# Fitting a nanobody to ThiS

The starting design was a 122-residue nanobody that lay against its target using all three CDR loops and part of its framework. The target was the thiamine biosynthesis protein ThiS from a Poribacteria bacterium.

Target sequence: MLDSLNHKVILVKKKNITISINGKKQEISGNIDLLQLIGSLGFDPTKPGVAVAVNCEVVPQKMWSETRINPDSEIEIIHAVQGG

Starting design: QVQLVESGGGVVQAGGSLRLSCAASGSTSNINMMAWYRQAPGNVRRLVAAIYIKTRSINYEDSVRGRFTISRDNAENTVSLQMNSLKPEDTAIYYCNVVLWDPEEPLLVGSWGQGTQVTVSS

The predicted pose of the binder on its target:
């Protein structure tokens, strides 16, 4: 009984990780990369003006698909749309 | 909860063509992105081509633009990669990828195929 319940809880925790996106906490699957995350959040990576940093290091767009996302990562997404 | 079955890999001469296919099954109603990645020996896996379902945008790695075409069959949840003018540098294991989105609980889920080998010889 107890062992089964603990196994189930551990499995769920391993499947999801917690990250910060622009200062807001979010749970995501632990098996995605930065390109998958950015695209699935509704940003269009084919459009100019999107810059992304992971743990204060800017990641060039061509590296997004090979950038793994670790638990507690701090991700900053900057969409350079300037008024005027 | 999404199962991916890849096919179409093999050995081909430089200048030749191959078509990869990937069928997605299971809980497919919330697919947000369908993509092909590849991993060459000694390298990390990286994007080859992607289709973003909501925006209908298509993204290609620079080295394959004009030679590869990604396409999607909505009725079958199948993504294909037509690879023309193949070069030895295209030799890699090619992986199908889908990313799901849940608008009520945004738990992003990525799913991967097992990979299919593409070998381009001179």

All structures and outcomes here were computed, and none has been tested experimentally. Numbering runs sequentially along each chain, not by an antibody scheme, and residues belong to the binder unless identified as the target's.

In the framework, Y37 hydrogen-bonded to target D33, R46 formed a salt bridge with target E66, and L47 rested against target L35. CDR1 met the target helix at G39, while CDR2 covered the target loop from D44 to T46. In CDR3, L107 and L108 lay against target strand residue I28, with L108 also reaching the helix.

## CDR2 and CDR3 on either side of the helix

The binder with N59->Q was predicted to be a stronger hit than the starting design. Both side chains leaned on target T46, so the contacts did not explain why the longer amide did better. Q59 was carried forward.

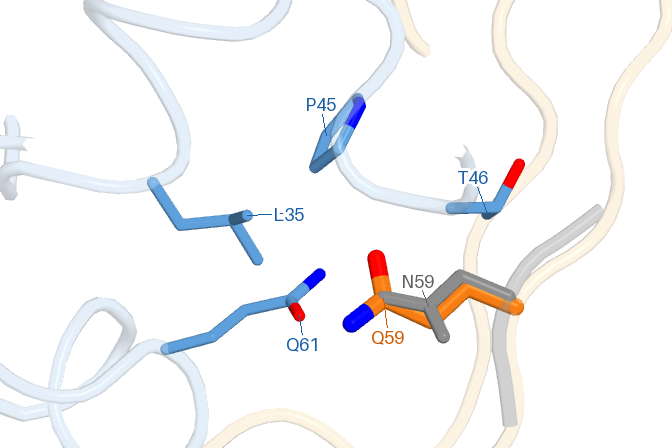
N59->Q near target P45 and T46, with the old side chain in gray, the new one in orange and target residues in blue. In every panel, a dashed line is a polar contact in that particular model; the discussion ignores those that don't recur across predictions.

When it came to Y52->F + L107->P + L108->Y, modelled binding got worse than for the best design so far. F52 traded target T46 for L35, P107 only grazed the strand, and L47 lost its backbone hydrogen bond to target S65. Proline and a bulky tyrosine may have fitted poorly beside the strand, though no replacement could be singled out.

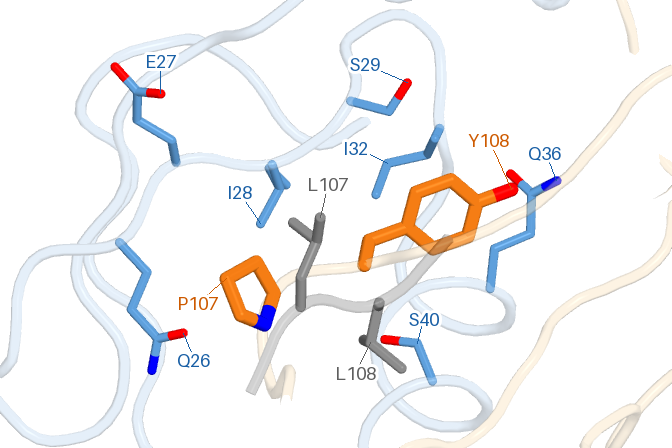
L107->P + L108->Y near target Q26, E27, I28 and S40, with the old binder laid onto the new pose.

With M33->I + S57->T + L107->S, predicted binding went up. I33 added contact with target G39, T57 kept the hydrogen bond to target D44 while nestling against it, and S107 shifted from target I28 to E27. New backbone hydrogen bonds joined L108 to target E27 and G110 to target S29, suggesting that CDR3 paired better with the strand's edge. All three replacements were kept.

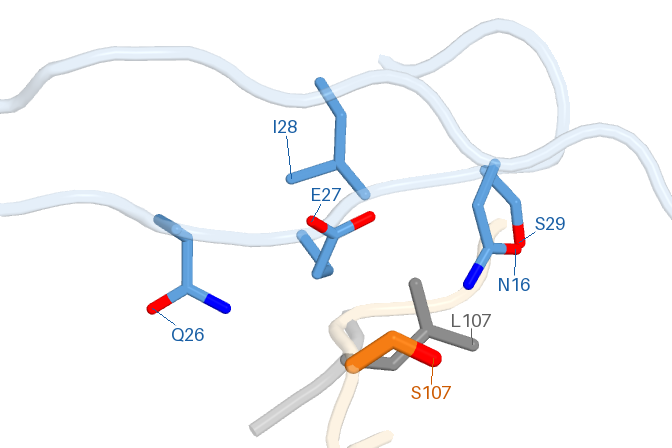
L107->S beside target N16, E27 and I28.

Applied to this new best design, T57->S + L108->M was predicted to be very detrimental to binding. Serine, lacking threonine's methyl group, retained the hydrogen bond but lost the close fit against target D44 and T46. M108 reached additional target residues, I28 and L41, while G110 lost its pairing with target S29. Touching more of the target did not guarantee a better candidate.

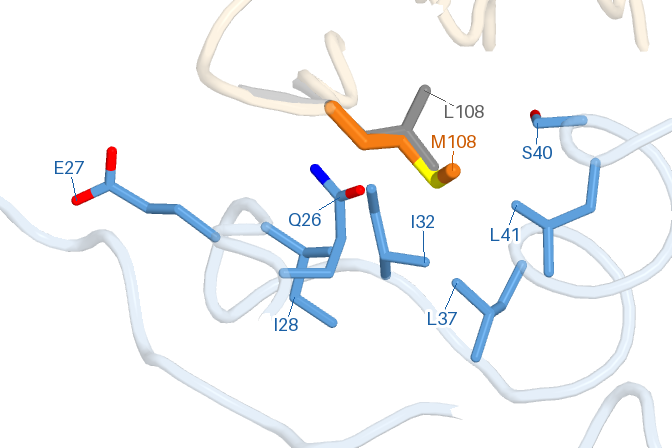
L108->M among target I28, I32, L37 and L41.

The computed verdict on V109->L + G110->Q was a badly impaired binder. V109 had only skimmed the target, but G110 had bonded to the backbone of target S29, and the candidate could not be placed reliably. Perhaps that close approach left no room for a side chain at 110.

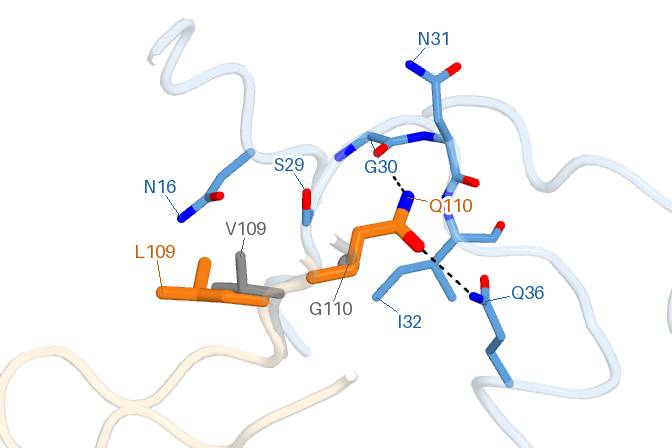
V109->L + G110->Q near target S29, G30, N31 and I32.

## Around the helix and its neighboring loop and strand

The binder with I33->L + N97->W was predicted to be a much weaker hit than the best design so far. I33 had rested on target Q36 and G39, and N97 had hydrogen-bonded to that same glutamine. No trustworthy arrangement emerged, possibly because tryptophan was too large for this polar spot.

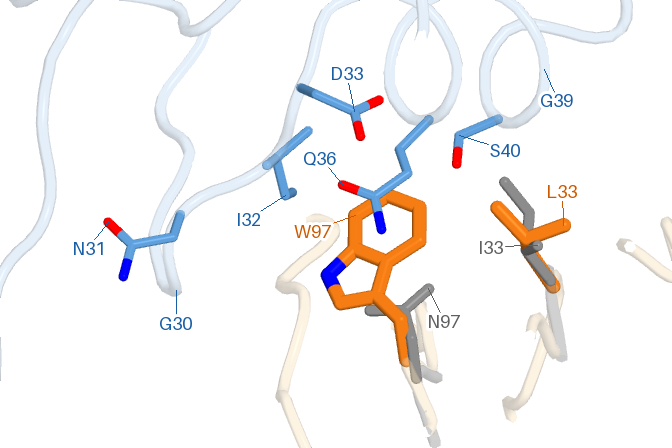
I33->L + N97->W near target Q36 and G39, with the variant laid onto the earlier design's pose.

As for Y52->W + T57->I, expected binding got worse. W52 kept tyrosine's contacts and added target L35, but I57 had no hydroxyl to offer target D44. Putting a hydrocarbon beside that carboxylate may have been costly, and the backbone bond between L108 and target E27 also disappeared.

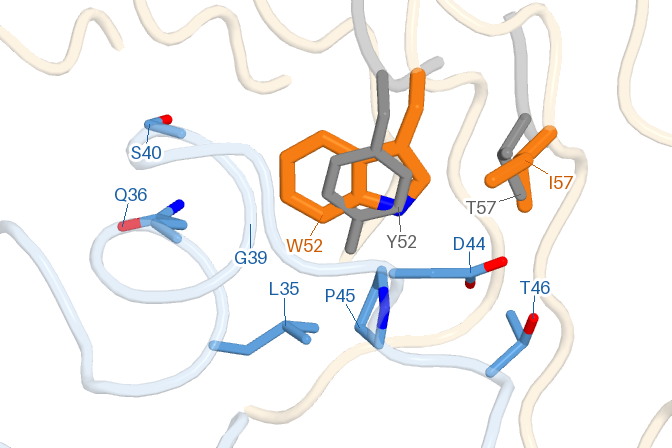
Y52->W + T57->I beside target L35, G39, D44 and P45.

With P106->G, predicted binding stayed about level. Proline had brushed target E27, whereas glycine made a backbone hydrogen bond to target Q26. L108 meanwhile slipped off target I32 and L37, which may have offset the gain. P106 stayed.

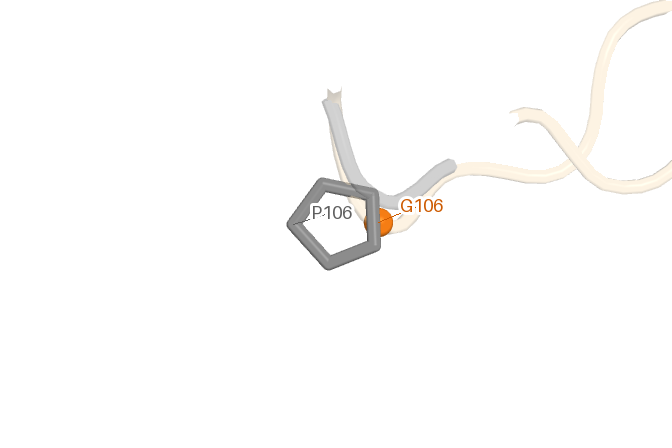
P106->G, with no target residue close enough to be drawn.

On its own, Y52->F was predicted to be detrimental to binding. The ring still covered target G39 and P45 and gained L35, so its own contacts offered no explanation. Farther away, L108 and G110 lost backbone pairing with target E27 and S29, hinting that removing the hydroxyl altered how the whole binder sat.

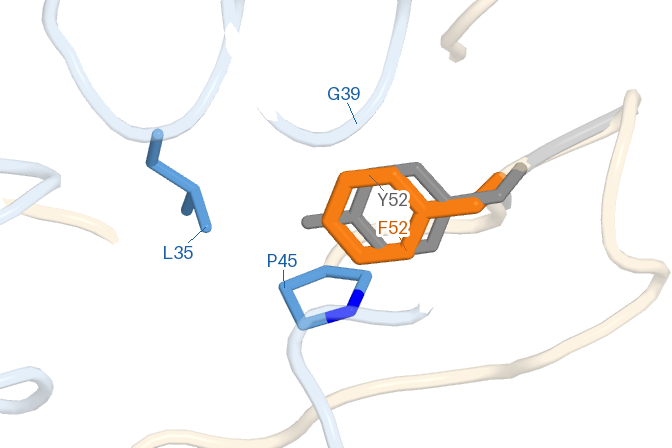
Y52->F against target L35, G39 and P45.

For T57->S + L100->A + E105->L, the modelled verdict was an impaired binder. Position 100 had no consistent contact before or after, and position 105 merely went from grazing target N16 to grazing K14. S57 again kept only the hydrogen bond to target D44, making the missing methyl group a plausible cause.

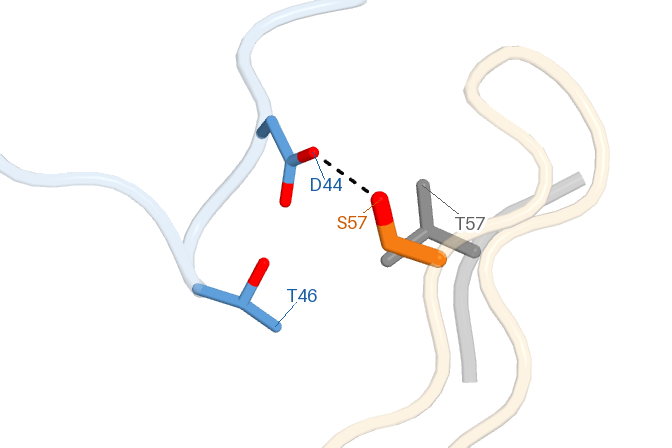
T57->S beside target D44 and T46.

## CDR3 along the strand's edge

The binder with Y52->F + S107->H + V109->K came out as a far weaker predicted hit. H107 gained a hydrogen bond to target N16 and K109 stayed peripheral, but L108 lost its backbone bond to target E27. Since Y52->F alone had cost less, the CDR3 replacements probably added to the damage.

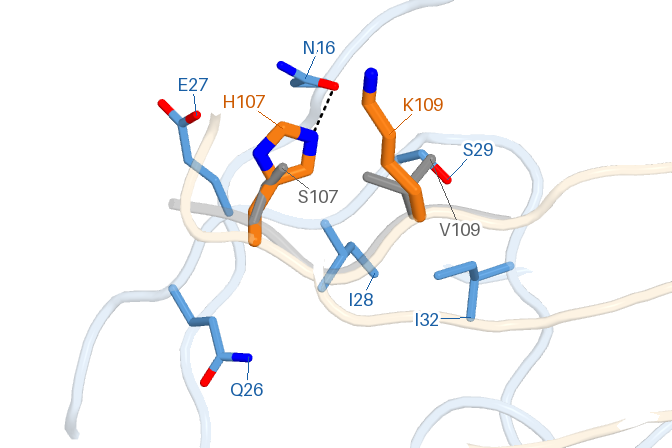
S107->H + V109->K near target N16, E27, I28 and S29.

When it came to T57->V + L108->N + G110->Q, computed binding got much worse, and the complex had no dependable geometry. Valine removed the hydroxyl that had bonded to target D44, asparagine put a polar group where leucine had met target I32 and L37, and G110 was again replaced. Any of these could have contributed.

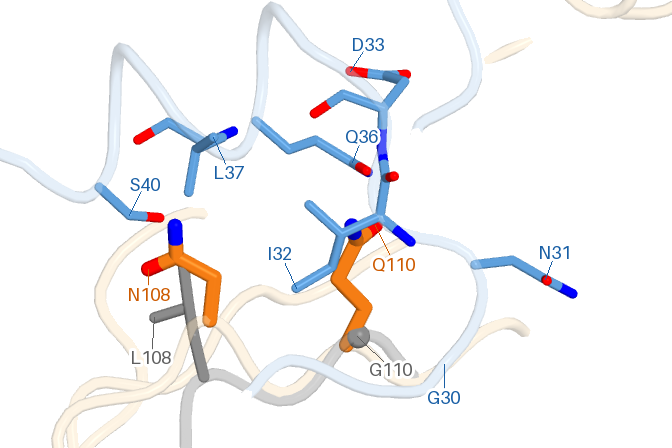
L108->N + G110->Q near target N31, I32 and L37, with the variant laid onto the earlier design's pose.

With P106->L + L108->P + G110->D, predicted binding fell sharply. L108 and G110 had paired with the target backbone at E27 and S29, but this candidate's placement was too uncertain to read contacts from. Proline has no backbone NH to donate, so it would be expected to disrupt such pairing.

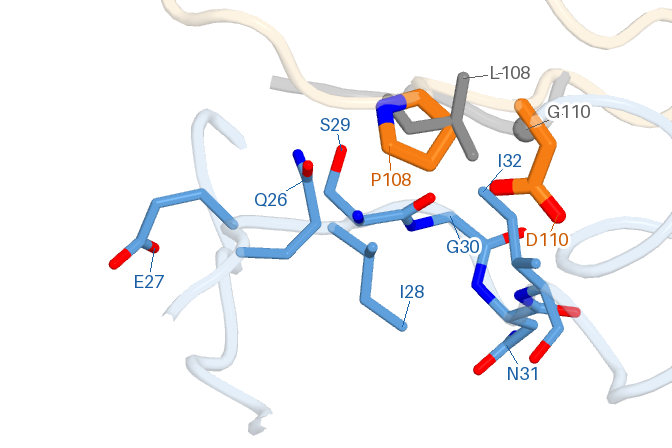
L108->P + G110->D along target E27, I28 and S29, with the variant laid onto the earlier design's pose.

The combination I33->V + V99->M + G110->L was predicted to be highly detrimental to binding. I33 and V99 had both touched target Q36, and no reliable binding mode was found once they and G110 were changed. Every candidate lacking G110 had ended this way, which implicated the glycine, although it was never replaced alone.

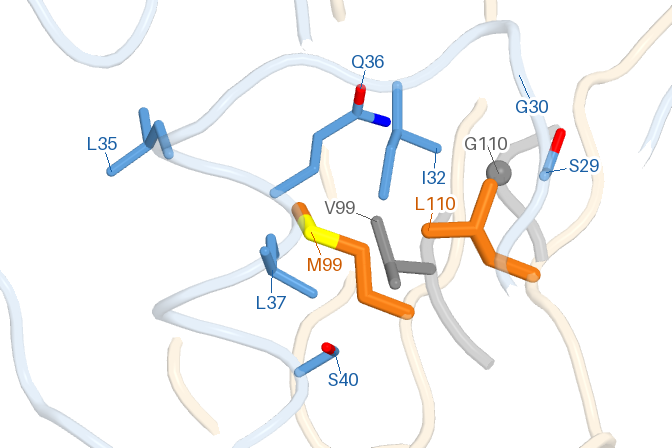
V99->M + G110->L near target S29, I32 and Q36.

The predicted verdict on N97->S + L108->I was an improved binder. The smaller S97 preserved the hydrogen bond to target Q36. I108 kept the backbone pairing with target E27 and S29, while its side chain moved from target I32, L37 and S40 onto Q26 and I28. Beta-branched isoleucine favors strand conformations, which may have helped, but its effect was not separated from serine's. Both were carried forward.

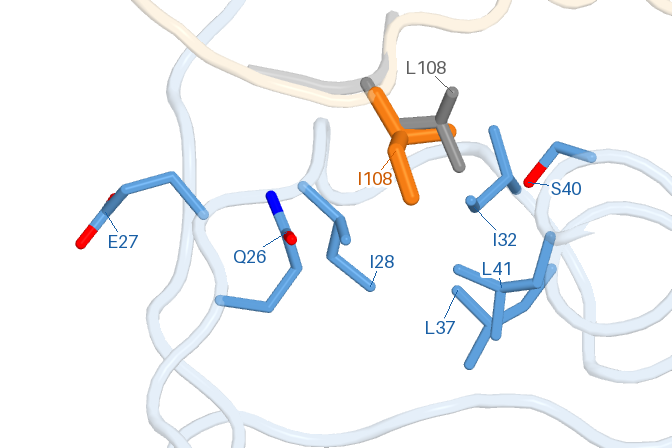
L108->I among target Q26, I28, I32 and L37.

## CDR2 at the end of the helix

The binder with Y52->Q + S111->R was modelled as a much weaker hit than the best design so far. Q52 still met target G39 but lost P45, and R111 did not sustain serine's faint contact with target N31. Framework contacts with target D33, S65 and E66 also loosened. An aromatic ring probably suited the target's proline better than a flexible amide did.

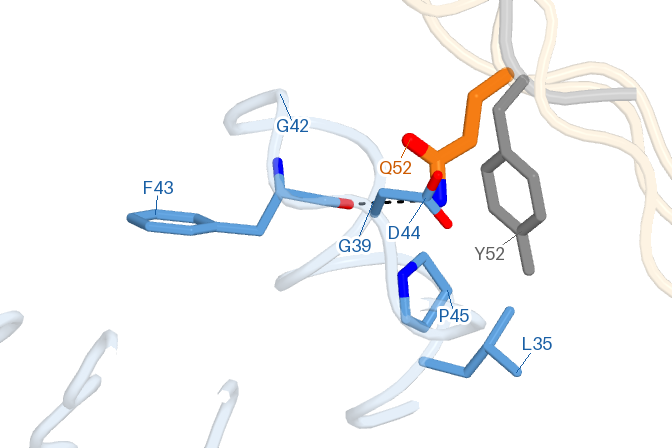
Y52->Q near target G39 and P45.

As for Y52->L + K54->N, predicted binding got far worse. Y52 had covered target G39 and P45, while K54 had hydrogen-bonded to the backbone of target S40 and lain against G42. The candidate could not be positioned with any certainty. Losing the ring, or lysine's long reach to the end of the helix, might explain this.

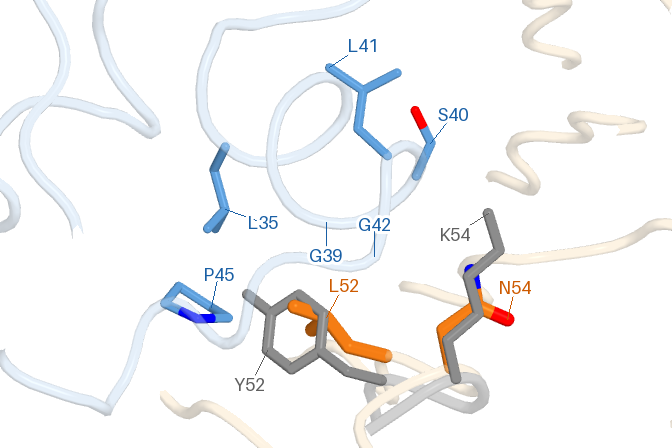
Y52->L + K54->N near target G39, S40, G42 and P45.

## The whole interface

The best design overall carried M33->I + S57->T + N59->Q + N97->S + L107->S + L108->I. It was predicted to be a far better binder than the starting design, with a confidently modelled interface.

Final design: QVQLVESGGGVVQAGGSLRLSCAASGSTSNINIMAWYRQAPGNVRRLVAAIYIKTRTIQYEDSVRGRFTISRDNAENTVSLQMNSLKPEDTAIYYCSVVLWDPEEPSIVGSWGQGTQVTVSS

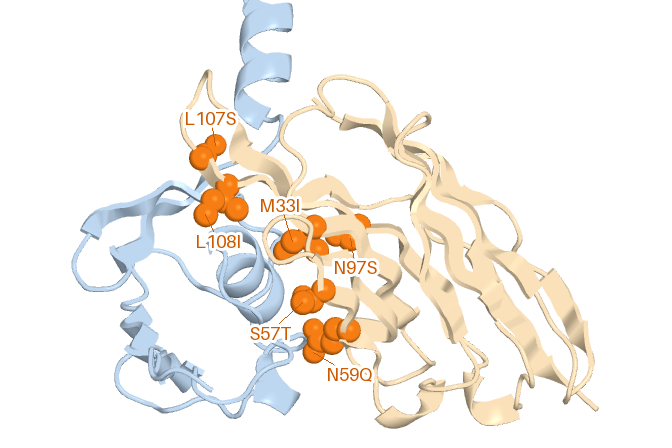
The final complex, with the target in pale blue, the binder in pale orange and side chains that differ from the start as orange spheres.

Along the target strand, the predictions favored a CDR3 whose backbone paired with target E27 and S29, with a small polar serine at 107, a branched hydrophobic isoleucine at 108 and glycine at 110. Against target Q36 on the helix, they favored aliphatic I33 and V99 and a small hydrogen-bonding residue at 97.

In CDR2, they preferred tyrosine at 52 over target P45, lysine at 54 reaching the helix backbone, threonine at 57 offering a hydroxyl to target D44, and glutamine at 59 against target T46. Of all these preferences, only those at 52 and 59 were isolated by single replacements. Framework residues Y37, R46, L47 and W112 also held the target but were never varied.

The predictions argued against any side chain at 110, proline or asparagine at 108, great bulk at 97, losing the hydroxyl at 57, and exchanging Y52, even for another aromatic residue.